A phenylalanine on a loop, beside a group of helices, marks one surface of the target, a putative anti-sigma-B factor antagonist (anti-anti-sigma-B factor) from Legionella. The design directed against this protein is a helical minibinder of 77 residues. Nothing here is measured experimentally: all structures and binding effects are computational predictions.

Target sequence: MTTIKFKPETNLTFKTVVTVRNQLYQAMAESPAEKFCLDLSAVNHCDSAGLALIIEARKLCKQKNKIFDVVGISPETQSLAEFCGVKSLLQFA

Starting binder sequence: SEEEDVKELKQLLKLILGFVEAFGEKSKEEVKKMLEKLGKKFKNSKKARKILEKVLHTFVYGSLEEFKKLVKEIIND

Modelled complex:
């Protein structure tokens, strides 16, 4: 099983999310890998725009029949997902 | 440019649409905050600001279904 590992080195916020989204789409398009891993361990701050990108990435993987995994979710991001009532979203690894 | 701003806005609105589709009515307060932040981001872009004013008005005074319909029209245009 091959895995694309995408590790953004910037915050995931309204200011950065479109740039990161474009990079994510490029990474996914460049590889036939069966699994996509979104590594958030270098992300210091993630707001609701960043959470929306995680949701879109999961949806895109489902459409392309790839296994989606997300790692390195900060306590801040997890709290935001729980506040919005969709903790199960973070379990689509 | 204003055309680049509109393109960027459409990408952000697509992300917000996905957020609304995932979280439904529970997301309304957070979505309002997102739309207000977009207003600040594009305050100097006349075309983007005009789009956002219509989107926010529909979000506040209309239903979530009306909001989703409007946003889909904007991003597909």
């Amino acid at each position: 099983m091959t895995t694309i590992k995408f590790k953004p080195e910037t915050n995931l916020t309204f200011k950065t999310v479109v740039t990161v989204r474009n990079q994510l789409y490029q990474a996914m398009a460049e590889s036939p890998a069966e699994k996509f891993c979104l590594d958030l361990s270098a992300v210091n701050h993630c707001d609701s725009a960043g959470l929306a990108l995680i949701i879109e990435a999961r949806k895109l993987c489902k459409q392309k029949n790839k296994i989606f995994d997300v790692v390195g979710i900060s306590p801040e991001t997890q709290s935001l997902a729980e506040f919005c009532g969709v903790k199960s979203l973070l379990q689509f690894a | 440019s204003e055309e680049e701003d509109v393109k960027e806005l459409k990408q952000l609105l697509k992300l917000i649409l996905g957020f609304v589709e995932a979280f439904g009515e529970k997301s309304k307060e957070e979505v309002k905050k997102m739309l207000e932040k977009l207003g600040k981001k594009f305050k100097n872009s006349k075309k983007a600001r005009k789009i956002l004013e219509k989107v926010l008005h529909t979000f506040v005074y209309g239903s979530l279904e009306e909001f989703k319909k409007l946003v889909k029209e904007i991003i597909n245009d």

Each trial mutates the best binder so far, called the current lead. Trial 1 makes Y61K in helix 3 of the starting design, which cannot be placed reliably on the target, so the tyrosine has no assignable contacts. Swapped into this design, Y61K is predicted to boost binding. The lysine makes no lasting contact with the target, so contacts do not explain the gain. Y61K is kept.

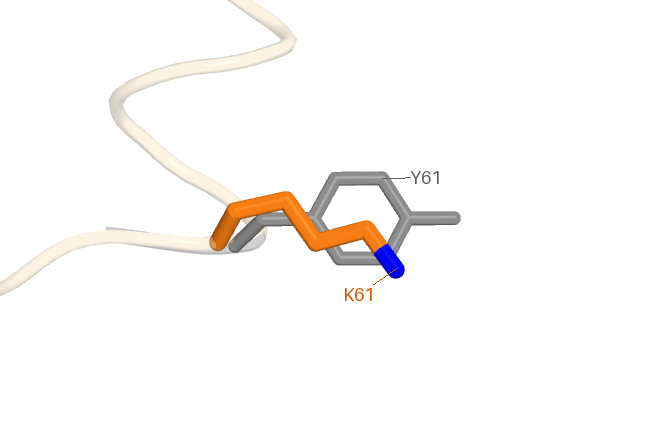
Y61K, with no target residue near enough to draw; close-ups show the old side chain in gray, the new one in orange and target residues in blue. Dashes in these pictures mark polar contacts in a single prediction; the description keeps to bonds found in a majority of the models.

Trial 2 makes E36K in helix 2, where the glutamate has no steady partner on the target. Set against the current lead, the variant is predicted to be a roughly equivalent binder. The lysine finds no partner either, which may be why reversing the charge matters little. The lead is unchanged.

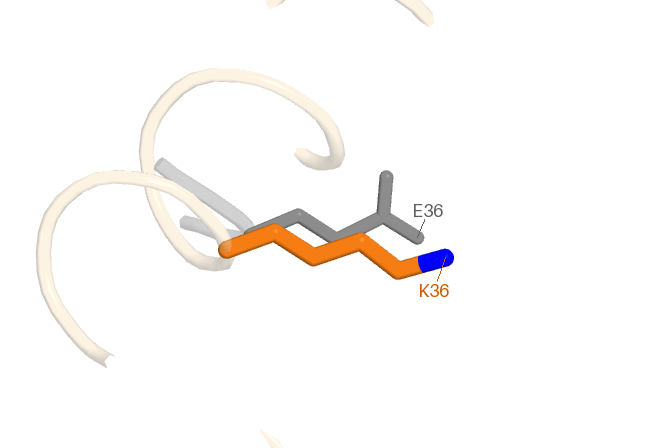
E36K, with no target residue near enough to draw.

Trial 3 combines E36K and K41M in helix 2 with K72E in helix 4. None of the old residues consistently touches the target. After these mutations, predicted binding improves. The binder's M41 now rests against the target's loop phenylalanine, F14, while K36 and E72 stay out of contact. Methionine's flexible, nonpolar side chain suits an aromatic ring and is a plausible source of the gain, but K41M is not tested alone. All three mutations are carried forward.

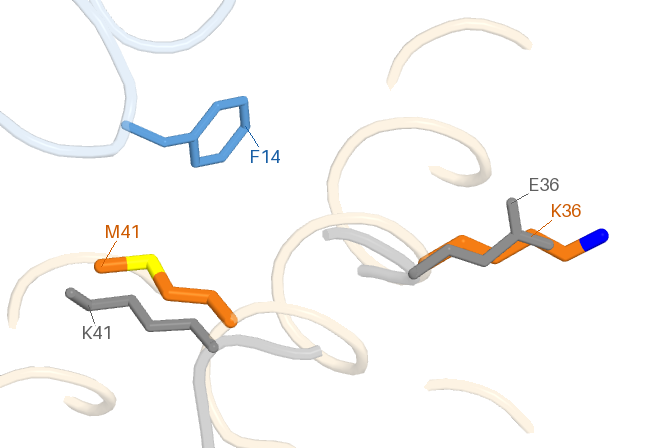
K41M and E36K, with target F14.

Trial 4 makes F23M in helix 1, where the phenylalanine lies against target I55, C84 and V86. With this mutation, computed binding goes up. The methionine retains C84 and V86 and gives up I55. A flexible chain may fit this hydrophobic patch more comfortably than a rigid ring, although the contacts alone do not show why. F23M joins the lead.

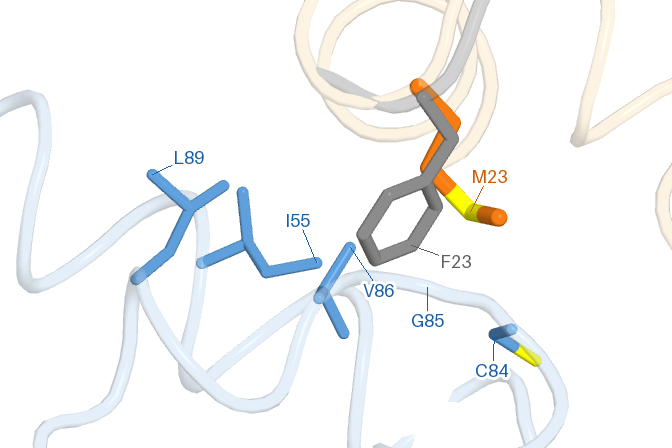
F23M, with target I55, C84, G85, V86 and L89.

Trial 5 makes E30K in helix 2. The glutamate forms a hydrogen bond with target S48 and sits against both S48 and C84. In silico, affinity declines sharply relative to the current lead. The lysine leans on target F83 and C84, and the hydrogen bond is gone. A carboxylate can accept a hydrogen bond from the serine hydroxyl, whereas an ammonium group cannot, which probably contributes to the loss. E30 stays.

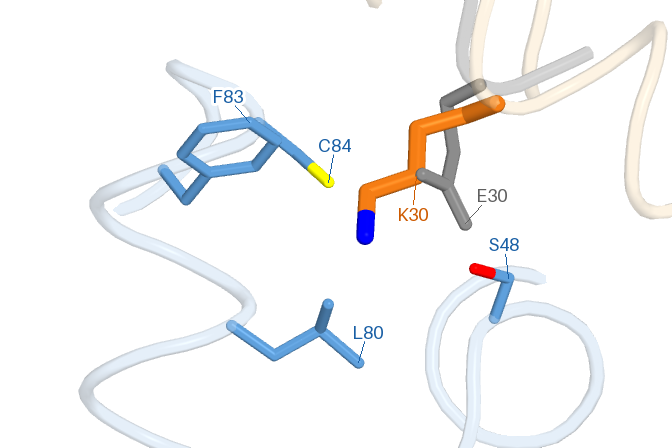
E30K, with target S48, L80, F83 and C84.

Trial 6 makes F19K in helix 1, where the ring nestles among target L51, A52, I55 and C84. Introduced into the current lead, the change severely impairs predicted binding. The variant has no reliable bound arrangement. The likely cause is the cost of burying a charge against a nonpolar surface, and the mutation is dropped.

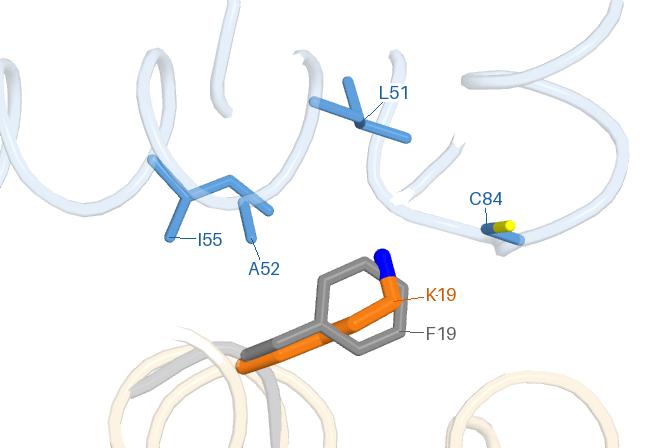
F19K laid onto the earlier design's pose, with target L51, A52, I55 and C84.

Trial 7 combines Q11D, M23W and L38I. In helix 1, Q11 touches target V18 and M23 touches target C84 and V86; in helix 2, L38 meets target F14. The variant is modelled as a far weaker binder than the current lead. All three positions keep those partners. D11 adds a salt bridge to target R21 and W23 a hydrogen bond to the backbone of target C84, while the binder's F19 loses target L51. Altered side-chain shapes may disturb the fit more than the new polar bonds can repay, but no single mutation can be blamed. None is kept.

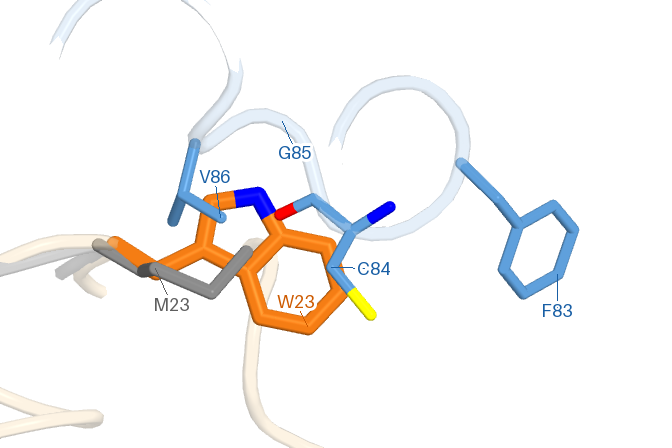
M23W, with target F83, C84, G85 and V86.

Trial 8 makes Q11S alone, replacing the glutamine beside target V18. Predicted binding deteriorates greatly. Serine still touches V18, so the contacts leave the loss largely unexplained. Glutamine's longer reach may matter, an idea that also fits the short aspartate of trial 7. Q11 stays.

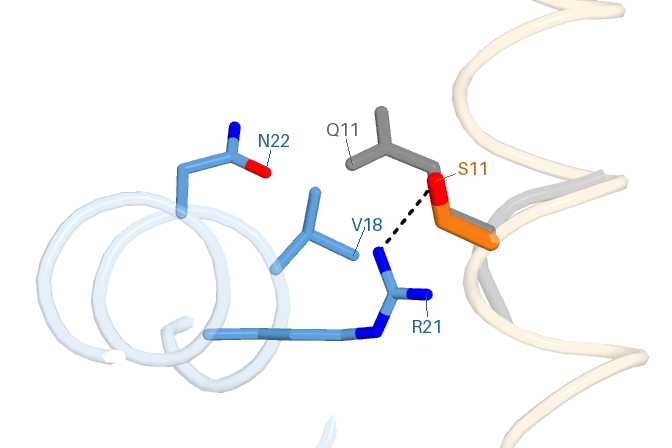
Q11S, with target V18, R21 and N22.

Trial 9 makes M34A in helix 2, where the methionine spans target F14 and S48. With alanine here, computed binding goes down steeply. A34 still meets F14 but no longer reaches S48, and the binder's E30 loses its hydrogen bond to that serine. Methionine thus appears both to fill space and to support a neighbouring polar contact. M34 stays.

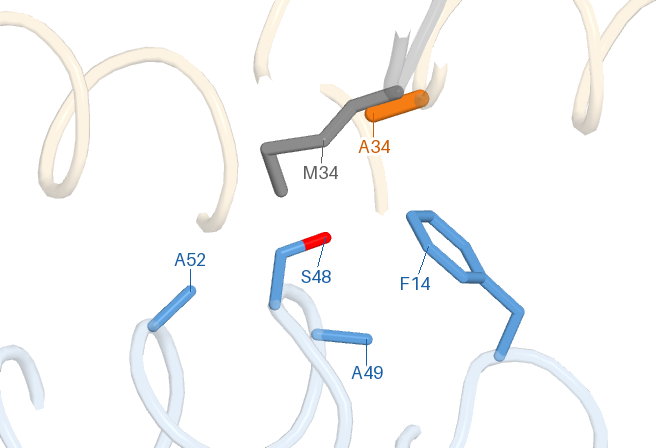
M34A, with target F14, S48, A49 and A52.

Trial 10 makes L38Q one turn further along helix 2, where the leucine presses against target F14. In silico, affinity falls far below that of the current lead. The binder can no longer be positioned with confidence. A polar amide is probably a poor substitute for a hydrocarbon against the aromatic ring, and L38 is retained.

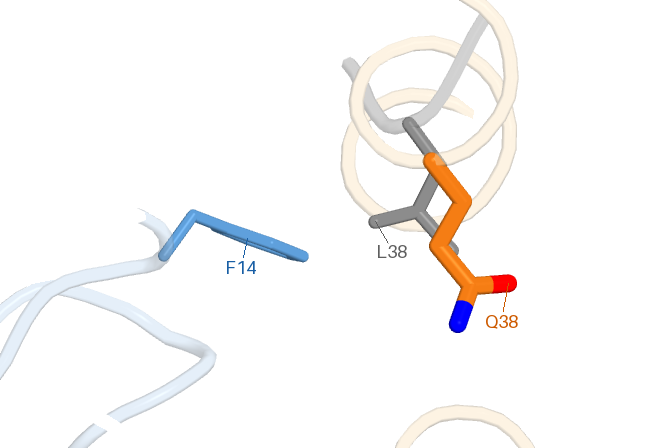
L38Q, with target F14.

Trial 11 makes L15K in helix 1. The leucine sits in a pocket formed by target V17, R21, A52, L53 and E56. Swapped into the current lead, L15K is predicted to impair binding severely. No dependable complex emerges. Although target E56 could in principle pair with a lysine, much of the pocket is nonpolar and R21 is positive, so the charge is probably unwelcome. L15 stays.

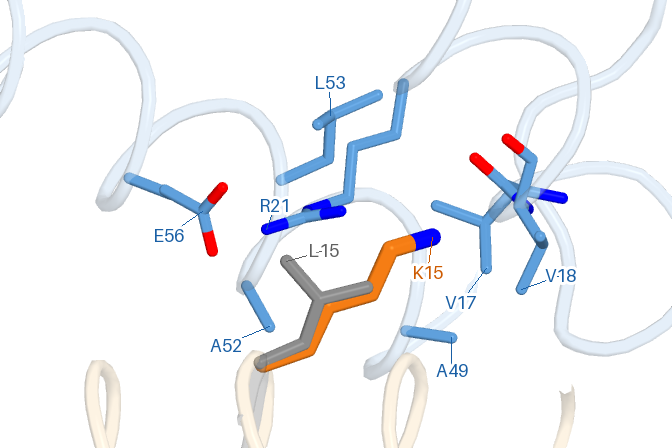
L15K laid onto the earlier design's pose, with target V17, V18, R21, A49, A52, L53 and E56.

Trial 12 makes L15N, replacing the same pocket leucine. Set against the current lead, the variant is a much weaker binder in the prediction. Its placement is also uncertain. Asparagine is neutral and close to leucine in size, which suggests that the pocket needs hydrophobic character and that avoiding a charge is not enough. The mutation is dropped.

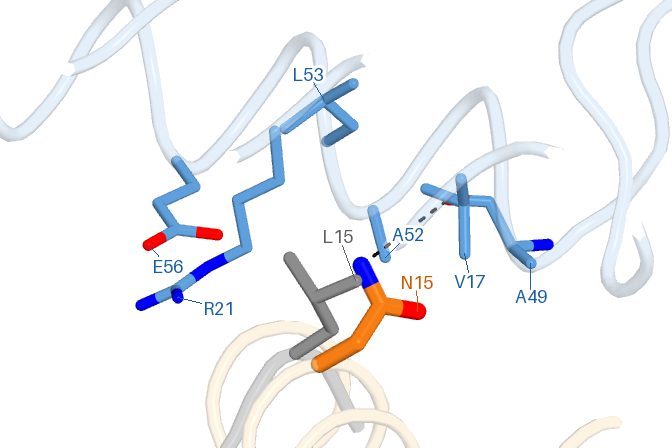
L15N, with target V17, R21, A49, A52, L53 and E56.

Trial 13 makes V20A in helix 1, at a valine with no persistent target contact. After this mutation, modelled binding improves. The alanine does not engage the target either, so contacts offer no explanation. Alanine favors helices more than the β-branched valine does, and it may steady the helix that carries the binder's L15, F19 and M23. V20A is carried forward.

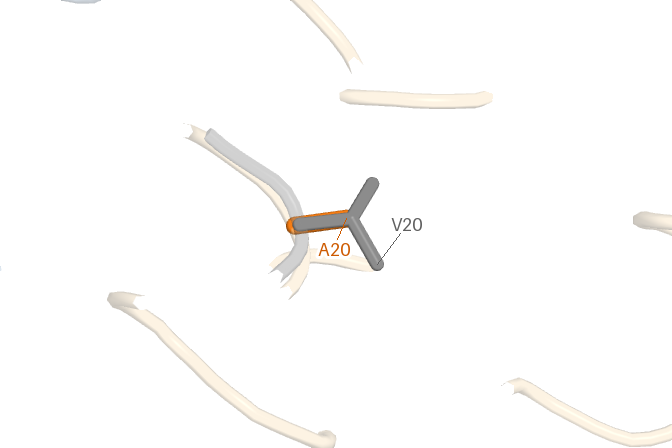
V20A, with no target residue near enough to draw.

Trial 14 makes L15N in the lead that now contains A20, where the leucine still contacts target V17, R21, A52, L53 and E56. Predicted binding goes down sharply. Once again there is no trustworthy bound structure, so V20A does not appear to compensate for a polar residue in the pocket. L15 stays.

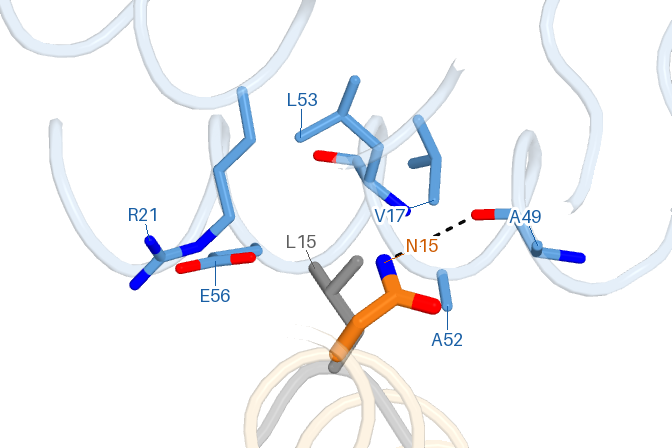
L15N in the A20 background, with target V17, R21, A49, A52, L53 and E56.

Trial 15 makes F19L. In the current lead, this phenylalanine touches target A52, I55 and C84. In silico, the variant's affinity improves over the lead. The leucine settles against target L51 and A52, while the binder's A22 loses target I55 and its E30 loses target C84. Taken with F19K, this suggests that the position needs a hydrophobic side chain but not an aromatic one, and that a good fit can matter more than a broad footprint. F19L is kept.

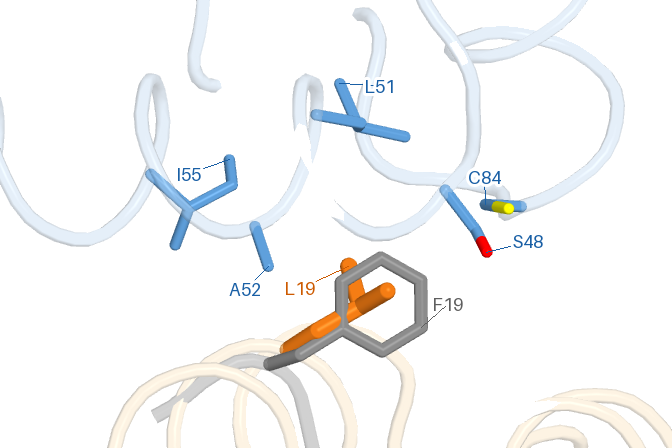
F19L, with target S48, L51, A52, I55 and C84.

Trial 16 combines K14L, M34Q and M41W. In helix 1, K14 lies near the similarly charged target R21; in helix 2, M34 touches target F14 and S48, and M41 touches F14. Together, the mutations greatly impair predicted binding. L14 only grazes target R21 and E56, Q34 forms a hydrogen bond with target S48, and W41 lies against target K15. Elsewhere, the binder's L19 trades target L51 for S48, its A22 regains target I55, and its E30 rests against S48. Positions 34 and 41 have both left F14, which may outweigh any relief of charge repulsion, though the individual effects cannot be separated. None is kept.

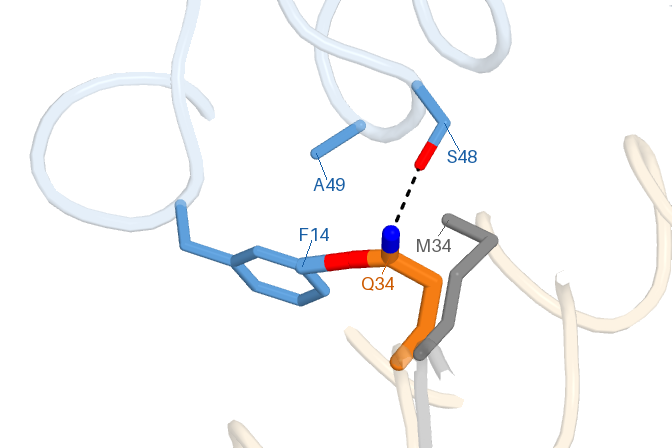
M34Q, with target F14, S48 and A49.

Trial 17 makes L15V, again at the leucine enclosed by target V17, R21, A52, L53 and E56. The variant is predicted to be a far weaker binder than the current lead. It cannot be placed convincingly on the target. Valine is hydrophobic but shorter and β-branched, so the pocket seems to require leucine's reach and shape as well as its nonpolar character. L15 stays.

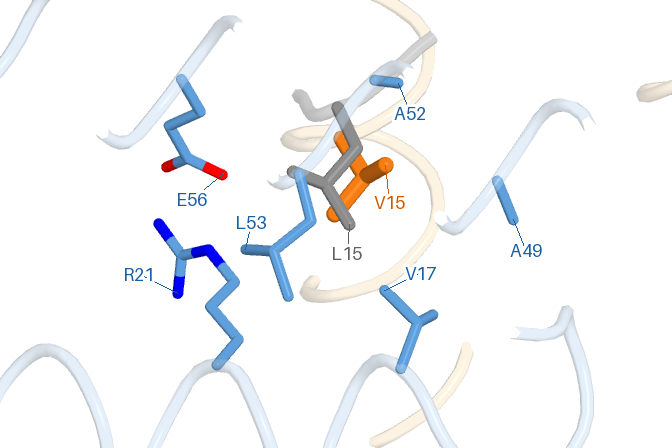
L15V, with target V17, R21, A49, A52, L53 and E56.

The best design overall is the one from trial 15, which carries F19L, V20A, F23M, E36K, K41M, Y61K and K72E. It is predicted to bind far better than the starting design, and its interface is modelled with confidence.

Final binder sequence: SEEEDVKELKQLLKLILGLAEAMGEKSKEEVKKMLKKLGKMFKNSKKARKILEKVLHTFVKGSLEEFKKLVEEIIND

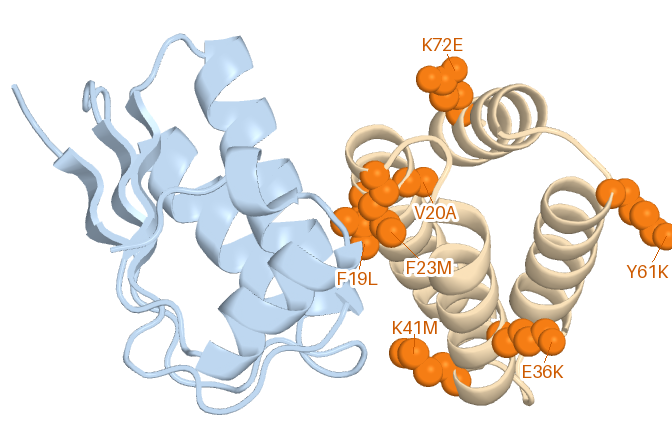
The final complex, with the target in pale blue, the binder in pale orange and the side chains that differ from the start as orange spheres.

Against this target, the predictions favor a hydrophobic face built from two binder helices. On helix 1, they favor leucine at position 15 for the pocket around target V17, A52 and L53, leucine at 19 against target L51 and A52, and methionine at 23 against target C84. The last two both do better than phenylalanine. On helix 2, they favor the nonpolar M34, L38 and M41, which gather with K37 around target F14.

Polar residues border this face. Glutamate is favored at binder position 30, where it forms a hydrogen bond with target S48. Glutamine is favored at 11, where in the final model it forms a hydrogen bond with target R21 and joins the binder's E8 and L12 around target V18. Away from the interface, A20 and K61 also help, for reasons the contacts do not reveal.

The predictions disfavor charged or polar side chains at binder positions 15, 19 and 38, shorter ones at 11, 15 and 34, and a positive charge at 30. In these models, an added hydrogen bond or salt bridge is no assurance of better binding, and preserving the hydrophobic fit comes first.